# Nanobody design against a Lactobacillales alkylhydroperoxidase

The target was an alkylhydroperoxidase from Lactobacillales, possibly one domain of it: MDEIKEFNPEVVKAFFALTEEITNEIDFSQREKELILIAMFLVNRGISGLNTHIHRALSAGASEEEIYHTILLGLPVVGITDVNLAFKEATKIFGEK

The starting nanobody, numbered sequentially along its chain, was: EVQLVESGGGQVETGGSLRLSCQASGSTSKINSMAWFRQRPGKEREFVATINWDDGSTTYGSSVKGRFTISRDNAKSTVYLQMNSLKPEDTAVYYCYAQYSGFDSWGQGTQVTVSS

A model of the two together, with the target as the first chain:
Amino acid sequence: MDEIKEFNPEVVKAFFALTEEITNEIDFSQREKELILIAMFLVNRGISGLNTHIHRALSAGASEEEIYHTILLGLPVVGITDVNLAFKEATKIFGEK
Amino acid sequence: EVQLVESGGGQVETGGSLRLSCQASGSTSKINSMAWFRQRPGKEREFVATINWDDGSTTYGSSVKGRFTISRDNAKSTVYLQMNSLKPEDTAVYYCYAQYSGFDSWGQGTQVTVSS
Repeated sequence: MDEIKEFNPEVVKAFFALTEEITNEIDFSQREKELILIAMFLVNRGISGLNTHIHRALSAGASEEEIYHTILLGLPVVGITDVNLAFKEATKIFGEK
Repeated sequence: EVQLVESGGGQVETGGSLRLSCQASGSTSKINSMAWFRQRPGKEREFVATINWDDGSTTYGSSVKGRFTISRDNAKSTVYLQMNSLKPEDTAVYYCYAQYSGFDSWGQGTQVTVSS
């Protein structure tokens, strides 16, 4: 959103205010919110958004296993190609063993 | 908004230790968690460790568990990463990360180089 912020910072401010109001009303933990958002970004194939929410989920204490299972929940909905892509992105963030 | 400044990076031999620090400033009362990620040459940013700001619980990446320890000083809005038993594969830019009120911030990174 950096280019949008340079063009019109009030739009970016309003977007984050909306996001804050949505999340303030939810009785989910931060871990739960981030896992749900990972699953939503499977649908739109936004790699940057997917990676952002994987970072946030890990920071909020989600396990690698929880993140993988969240991605797998999407398989019947989005298909194997998108799930494989998301798995590869998650593995890169988890790091090589 | 939260700003993050890392320090403590440098060069160290295999088997050595380093301690990284990250001081947060700005809207620090809203921090939910702080974490370390690292970016090795040619790789994506990978998870290293996180600490919950309220209860102090910690989680570690599998490649660093048992060797690295994350800790905090809430009064100074500072998180630390104690890195022991360092290996050449730990060579990376280490990024401090904070999650707060549905937002996140990244530091500029500090280089850690582990020579063999």

All structures and binding effects here were computed, and however plausible they look, none was measured.

## The loops facing target R56 and S59

The first round made S33N in the binder's CDR1, which was predicted to be tolerated, with no real gain. The serine had hydrogen-bonded to both the backbone and the side chain of target S59. Asparagine gave up the backbone bond but kept the other and rested against S59, while binder Q99 gained a hydrogen bond to target E34. These changes seemed to balance, and serine stayed.

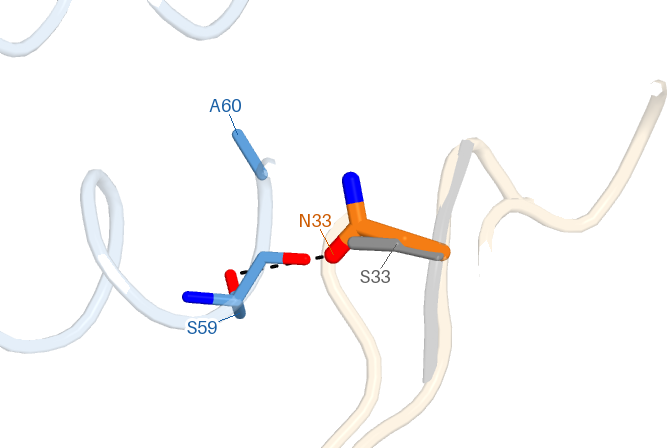
S33N beside target S59 and A60, with the old side chain gray, the new one orange and target residues blue, as in all the close-ups. These views use one predicted model apiece and draw its polar contacts as dashes; the text goes by what most predictions agree on, which may be fewer bonds.

With Y97W in CDR3, the modelled interaction got much weaker. The tyrosine had lain against target R56 and S59, whereas the tryptophan variant could not be placed reliably on the target. The larger indole ring may not have fitted there. Tyrosine was kept.

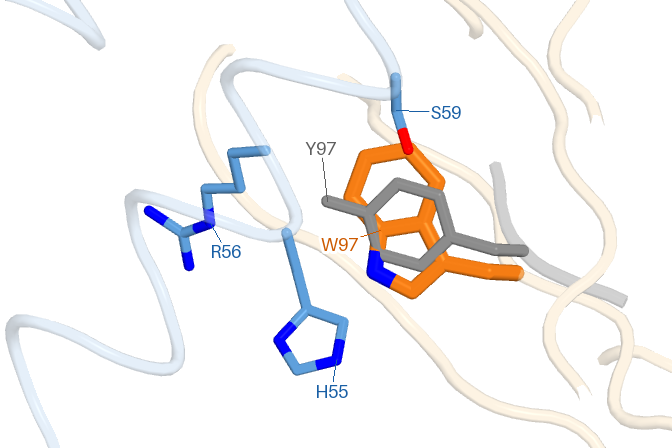
Y97W with target H55, R56 and S59.

Q99W, also in CDR3, was predicted to diminish binding. Glutamine had touched target Q30 and R56 and hydrogen-bonded to the R56 backbone. Tryptophan left the binding geometry uncertain, so excess bulk was only a possible explanation. The starting design remained the best so far.

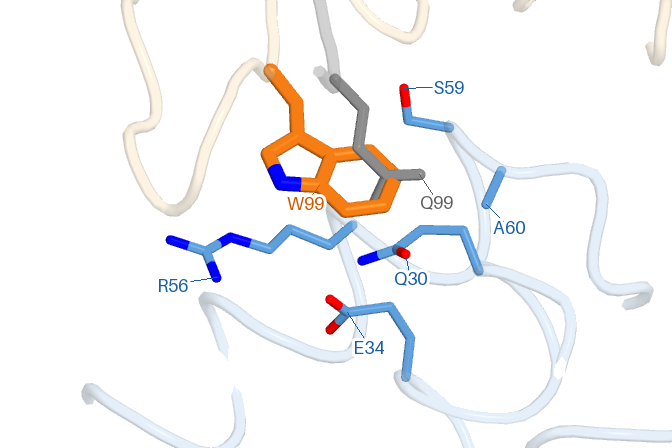
Q99W among target Q30, E34, R56, S59 and A60.

The next round introduced N52Q in CDR2, and this variant was predicted to bind better. Asparagine had made no lasting contact with the target. Glutamine, longer by a methylene group, hydrogen-bonded to the backbone of target S59 and leaned on A60, suggesting that the amide had needed more reach. Binder Y97 also gained contact with target H55, and binder Q99 bonded to target E34. This became the best design so far.

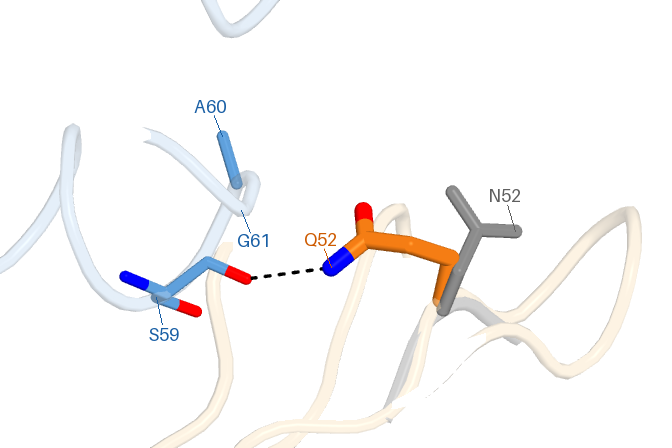
N52Q next to target S59, A60 and G61.

## The CDR1 and CDR3 side of the interface

S101G in CDR3 left predicted binding essentially unchanged. The serine had only grazed target E20, and glycine made no persistent contact, so there had apparently been little to lose. The substitution was not carried forward.

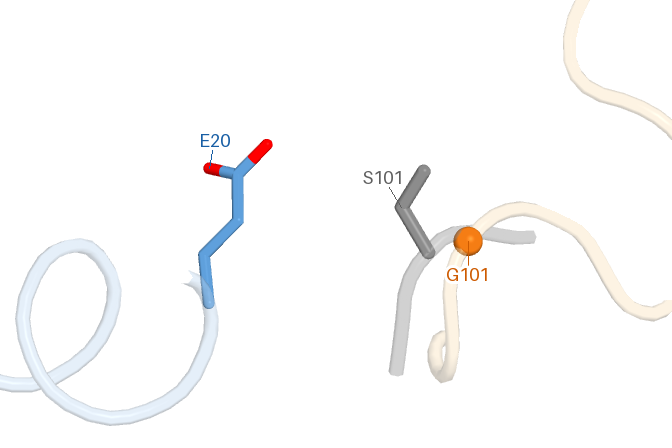
S101G near target E20.

A round combining N32S and S33V in CDR1 with F103D in CDR3 was predicted to be damaging. Binder position 32 lost its faint contact with target Q30. Valine still touched target S59 but lacked the hydroxyl for serine's hydrogen bonds. Aspartate at 103 gave up phenylalanine's contact with target F16 and merely brushed R56. Binder Y97 also lost target H55, and binder Q99 lost target Q30 and E34. No single substitution could be blamed, and all were dropped.

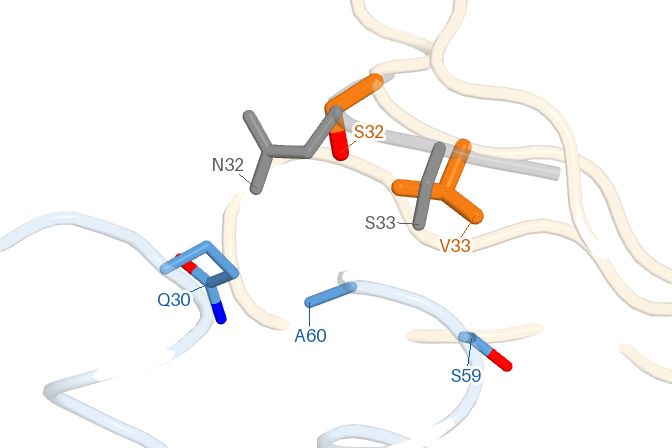
S33V and N32S with target Q30, S59 and A60.

Q99W was then tried in the design carrying Q52, and the modelled interaction again got weaker. This time the tryptophan could be placed, lying against target Q30 and R56. It lacked glutamine's hydrogen bonds to target E34 and the R56 backbone, and binder Y97 lost contact with target H55. The large ring apparently offered too little in return, and it was set aside.

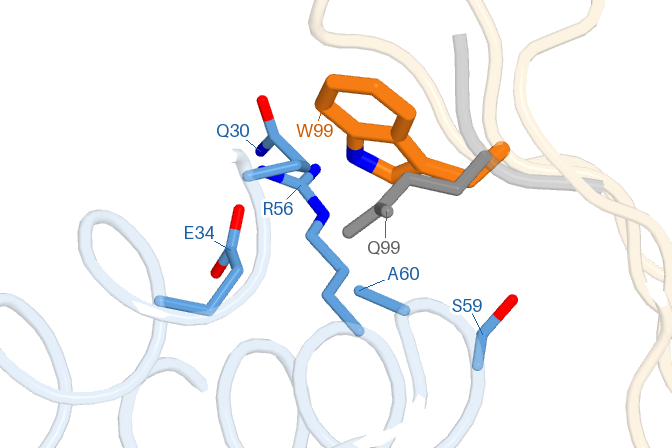
Q99W in the Q52 design, with target Q30, E34, R56, S59 and A60.

On its own, F103Y was predicted to be tolerated. Phenylalanine had rested on target F16, while tyrosine only skimmed target R56, and binder Y97 again lost target H55. Since the outcome hardly moved, neither lost contact appeared essential. The best design so far kept phenylalanine.

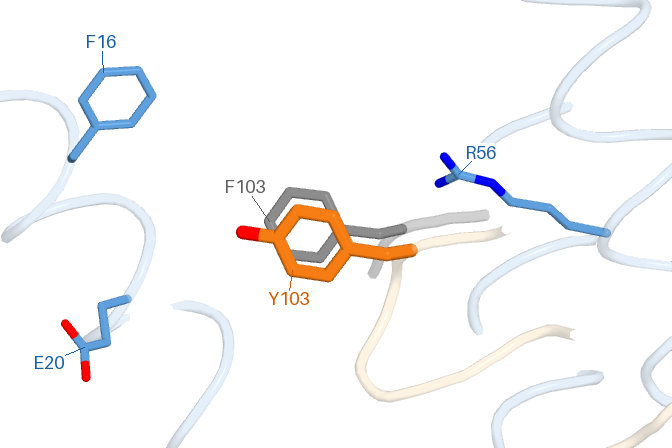
F103Y with target F16, E20 and R56.

The variant with A35E, at the end of CDR1, was predicted to bind far worse. Alanine's methyl group had sat against target S59, and with glutamate no dependable complex emerged. A long, charged side chain would probably be crowded there and would be costly to remove from water. Alanine stayed.

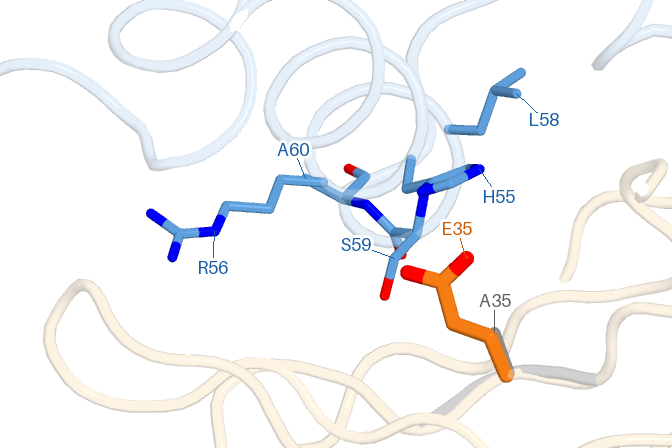
A35E laid onto the earlier design's pose, with target H55, R56, L58, S59 and A60.

Together, K30Y, S33G and F103Y were predicted to diminish binding sharply. Binder K30 had formed a salt bridge with target E20, binder S33 had hydrogen-bonded to target S59, and binder F103 had touched target F16. The variant had no trustworthy placement and was discarded. As F103Y alone had been neutral, suspicion fell on the lost charge and hydroxyl in CDR1, though their effects could not be separated.

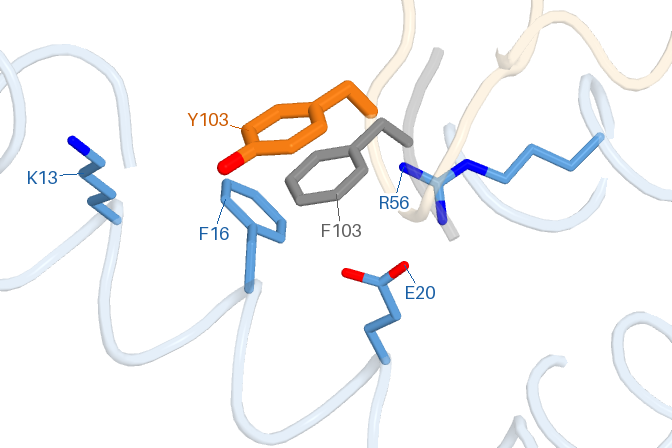
F103Y with target K13, F16, E20 and R56.

Q99L was predicted to boost binding. Leucine gave up glutamine's hydrogen bonds to target E34 and the R56 backbone, but kept the contacts with Q30 and R56 and added S59 and A60. Those hydrogen bonds were therefore dispensable. Read alongside the tryptophan rounds, this suggested that the site rewarded a compact nonpolar group fitting against the target's methyl and methylene groups, with a limit on size. The design with Q52 and L99 became the best so far.

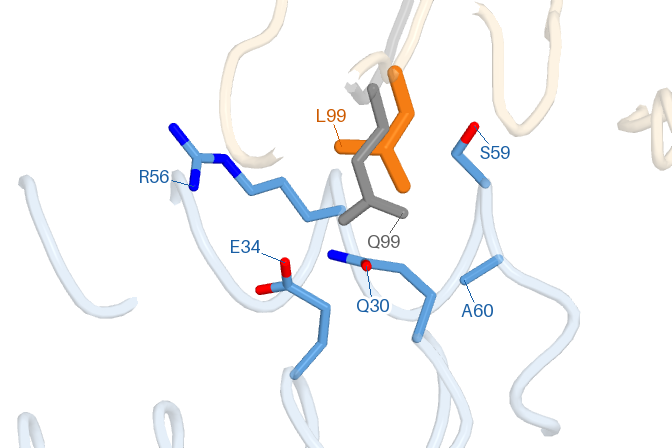
Q99L among target Q30, E34, R56, S59 and A60.

## The rim and the centre of the interface

With T59N in the binder's CDR2, the modelled interaction stayed about as strong. Threonine had just reached target G61, and asparagine hydrogen-bonded to that residue's backbone. A bond at the rim may do little more than replace one to water, which could explain the lack of gain. Threonine was retained.

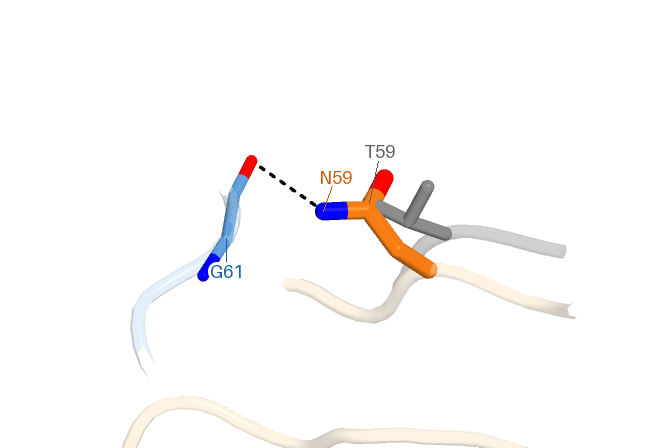
Binder T59N beside target G61.

G102A in CDR3 was likewise predicted to be tolerated. Alanine preserved glycine's backbone hydrogen bond to target R56 and added contact with target T19. The backbone of binder S101 gained bonds to target Q30 and R56, and that of binder F103 to R56, while binder Y97 lost target H55. The position evidently had room for a side chain, but the added contacts brought no net benefit, and alanine was not adopted.

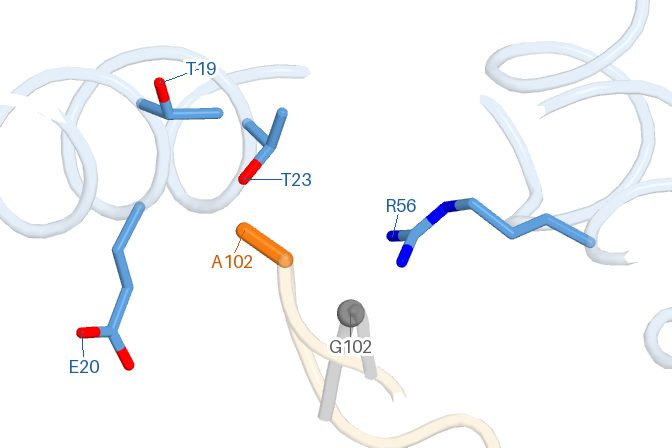
G102A with target T19, E20, T23 and R56.

The N32P variant was predicted to bind worse. Asparagine had touched target Q30 only lightly, and proline made no stable contact, which seemed too small a difference to explain the result. However, binder L99 also lost target A60, and binder Y97 lost target H55. Proline's constrained backbone may have reshaped CDR1 and disturbed the neighbouring CDR3. Asparagine stayed.

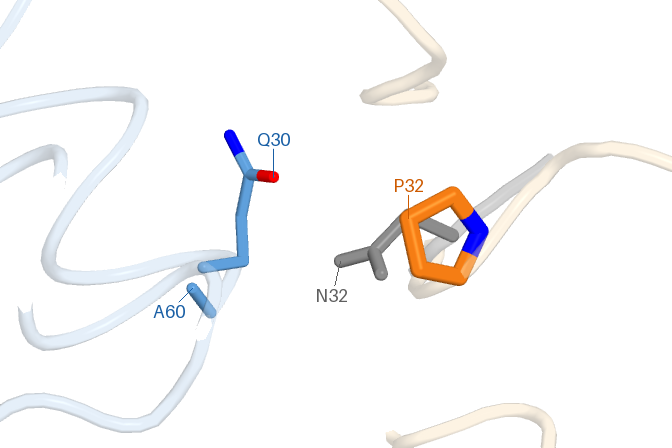
N32P near target Q30 and A60.

The CDR3 substitutions Y97F, G102D and F103Y, made together, were predicted to be advantageous. Phenylalanine at 97 kept tyrosine's contacts with target H55, R56 and S59, so the hydroxyl was not needed for them. Aspartate at 102 retained the backbone bond to R56 and added a hydrogen bond to target T23. Position 103 only brushed R56, both before and after. The new bond and the removal of a possibly buried hydroxyl were plausible contributors, but neither was tested alone. All three substitutions entered the best design so far.

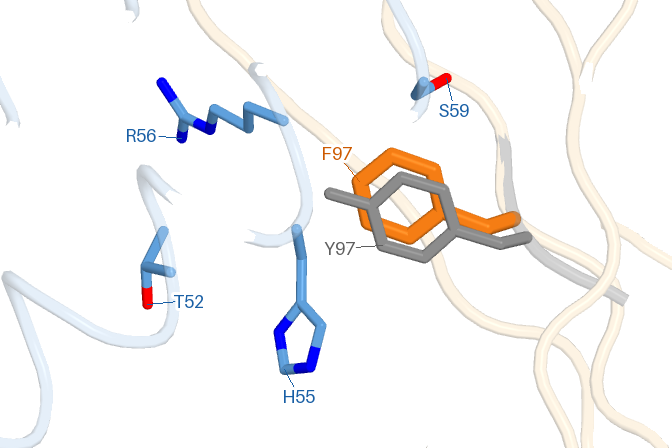
Y97F with target T52, H55, R56 and S59.

When N32L, Q52L and the reversion F97Y were combined, the modelled interaction got weaker. Leucine at 32 touched target Q30 as asparagine had, and tyrosine at 97 matched phenylalanine's contacts. Leucine at 52 still met target A60 but could not make glutamine's hydrogen bond to the target's S59 backbone. Binder F37 also lost target L58, and binder L99 lost target Q30. The result was consistent with the Q52 bond mattering, without isolating it, and the set was dropped.

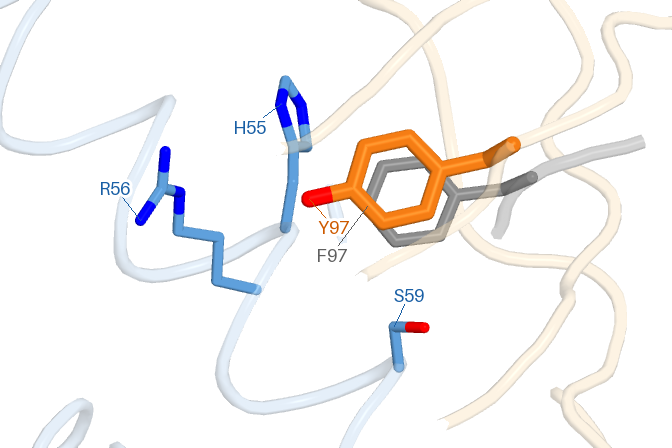
F97Y against target H55, R56 and S59.

S33E was predicted to be severely damaging. Serine had hydrogen-bonded to the backbone and side chain of target S59, and the glutamate variant yielded no credible binding geometry. Since neutral asparagine had been tolerated, glutamate's extra length or its charge was the likely problem, especially as a carboxylate cannot donate a hydrogen bond to a backbone carbonyl. Serine was kept.

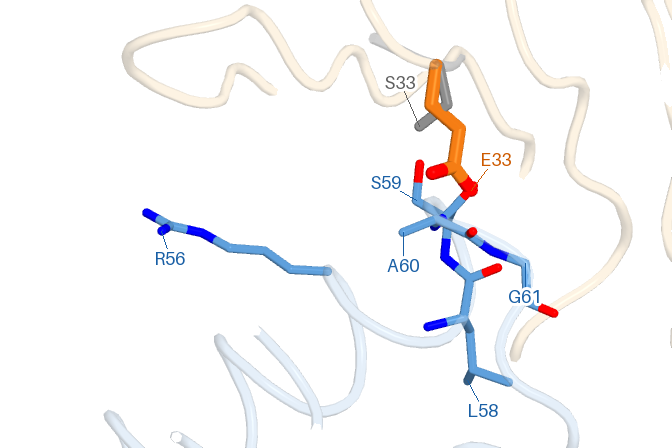
S33E laid onto the earlier design's pose, with target R56, L58, S59, A60 and G61.

A variant with S33A, F97W and L99Y was predicted to bind far worse. Its placement was too uncertain to show what became of the binder's contacts: S33 with target S59, F97 with target H55, R56 and S59, and L99 with target Q30, R56 and A60. It had removed a hydrogen-bonding hydroxyl and enlarged both central side chains. Tryptophan at 97 had been very costly alone and might have sufficed, but the shares were unresolved. None was kept.

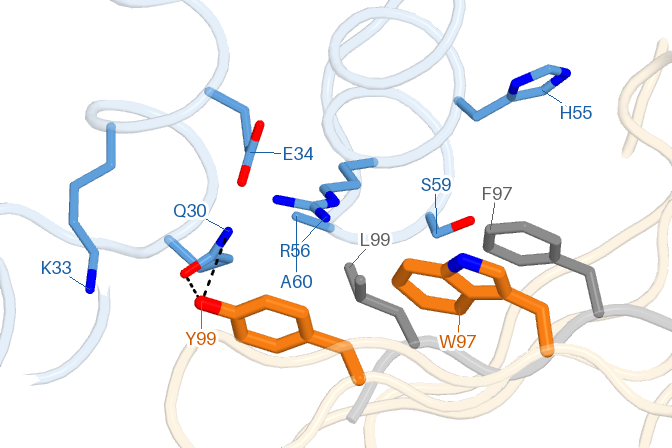
L99Y and F97W with target Q30, K33, E34, H55, R56, S59 and A60.

## The assembled interface

The best design overall carried N52Q, Y97F, Q99L, G102D and F103Y. It was predicted to bind far better than the starting nanobody, with moderate confidence in the modelled interface.

Its sequence was: EVQLVESGGGQVETGGSLRLSCQASGSTSKINSMAWFRQRPGKEREFVATIQWDDGSTTYGSSVKGRFTISRDNAKSTVYLQMNSLKPEDTAVYYCFALYSDYDSWGQGTQVTVSS

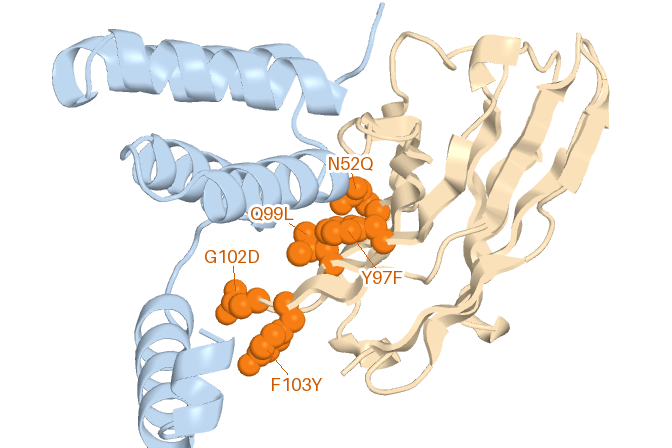
The whole final complex, with the target pale blue, the binder pale orange and the side chains that differ from the start as orange spheres.

## What this target wants from a binder

The predictions centred on the target's helical stretch from H55 to A60. Around target S59, they favored neutral polar side chains of suitable length: serine at binder 33, with asparagine tolerated, and glutamine at 52 to reach the backbone. Binder T50 also hydrogen-bonded there but was never varied. Binder 35 was better left as a small alanine.

Against target H55, R56 and their neighbours, the predictions favored moderate nonpolar bulk: phenylalanine or tyrosine at binder 97 and leucine at 99. Aspartate at 102 reached target T23, although it, F97 and Y103 improved predicted binding only as a tested group. Binder 59, 101 and 103 accepted modest single changes without gain.

Several unvaried binder residues supported the modelled interface. D104 formed a salt bridge with target R56, while F37, F47 and W106 covered target H55 and L58, and the F47 backbone bonded to that of target I93. Binder E44 lay near the like-charged target E89, with untested consequences.

The predictions disfavored tryptophan at binder 97 or 99, glutamate at 33 or 35, and proline at 32. Every combination that removed the hydrogen-bonding group at 33 or 52 also fared worse, though other substitutions came with it. Overall, they favored a binder that kept its hydrogen bonds to target S59 and fitted compact nonpolar side chains beside R56 without crowding it.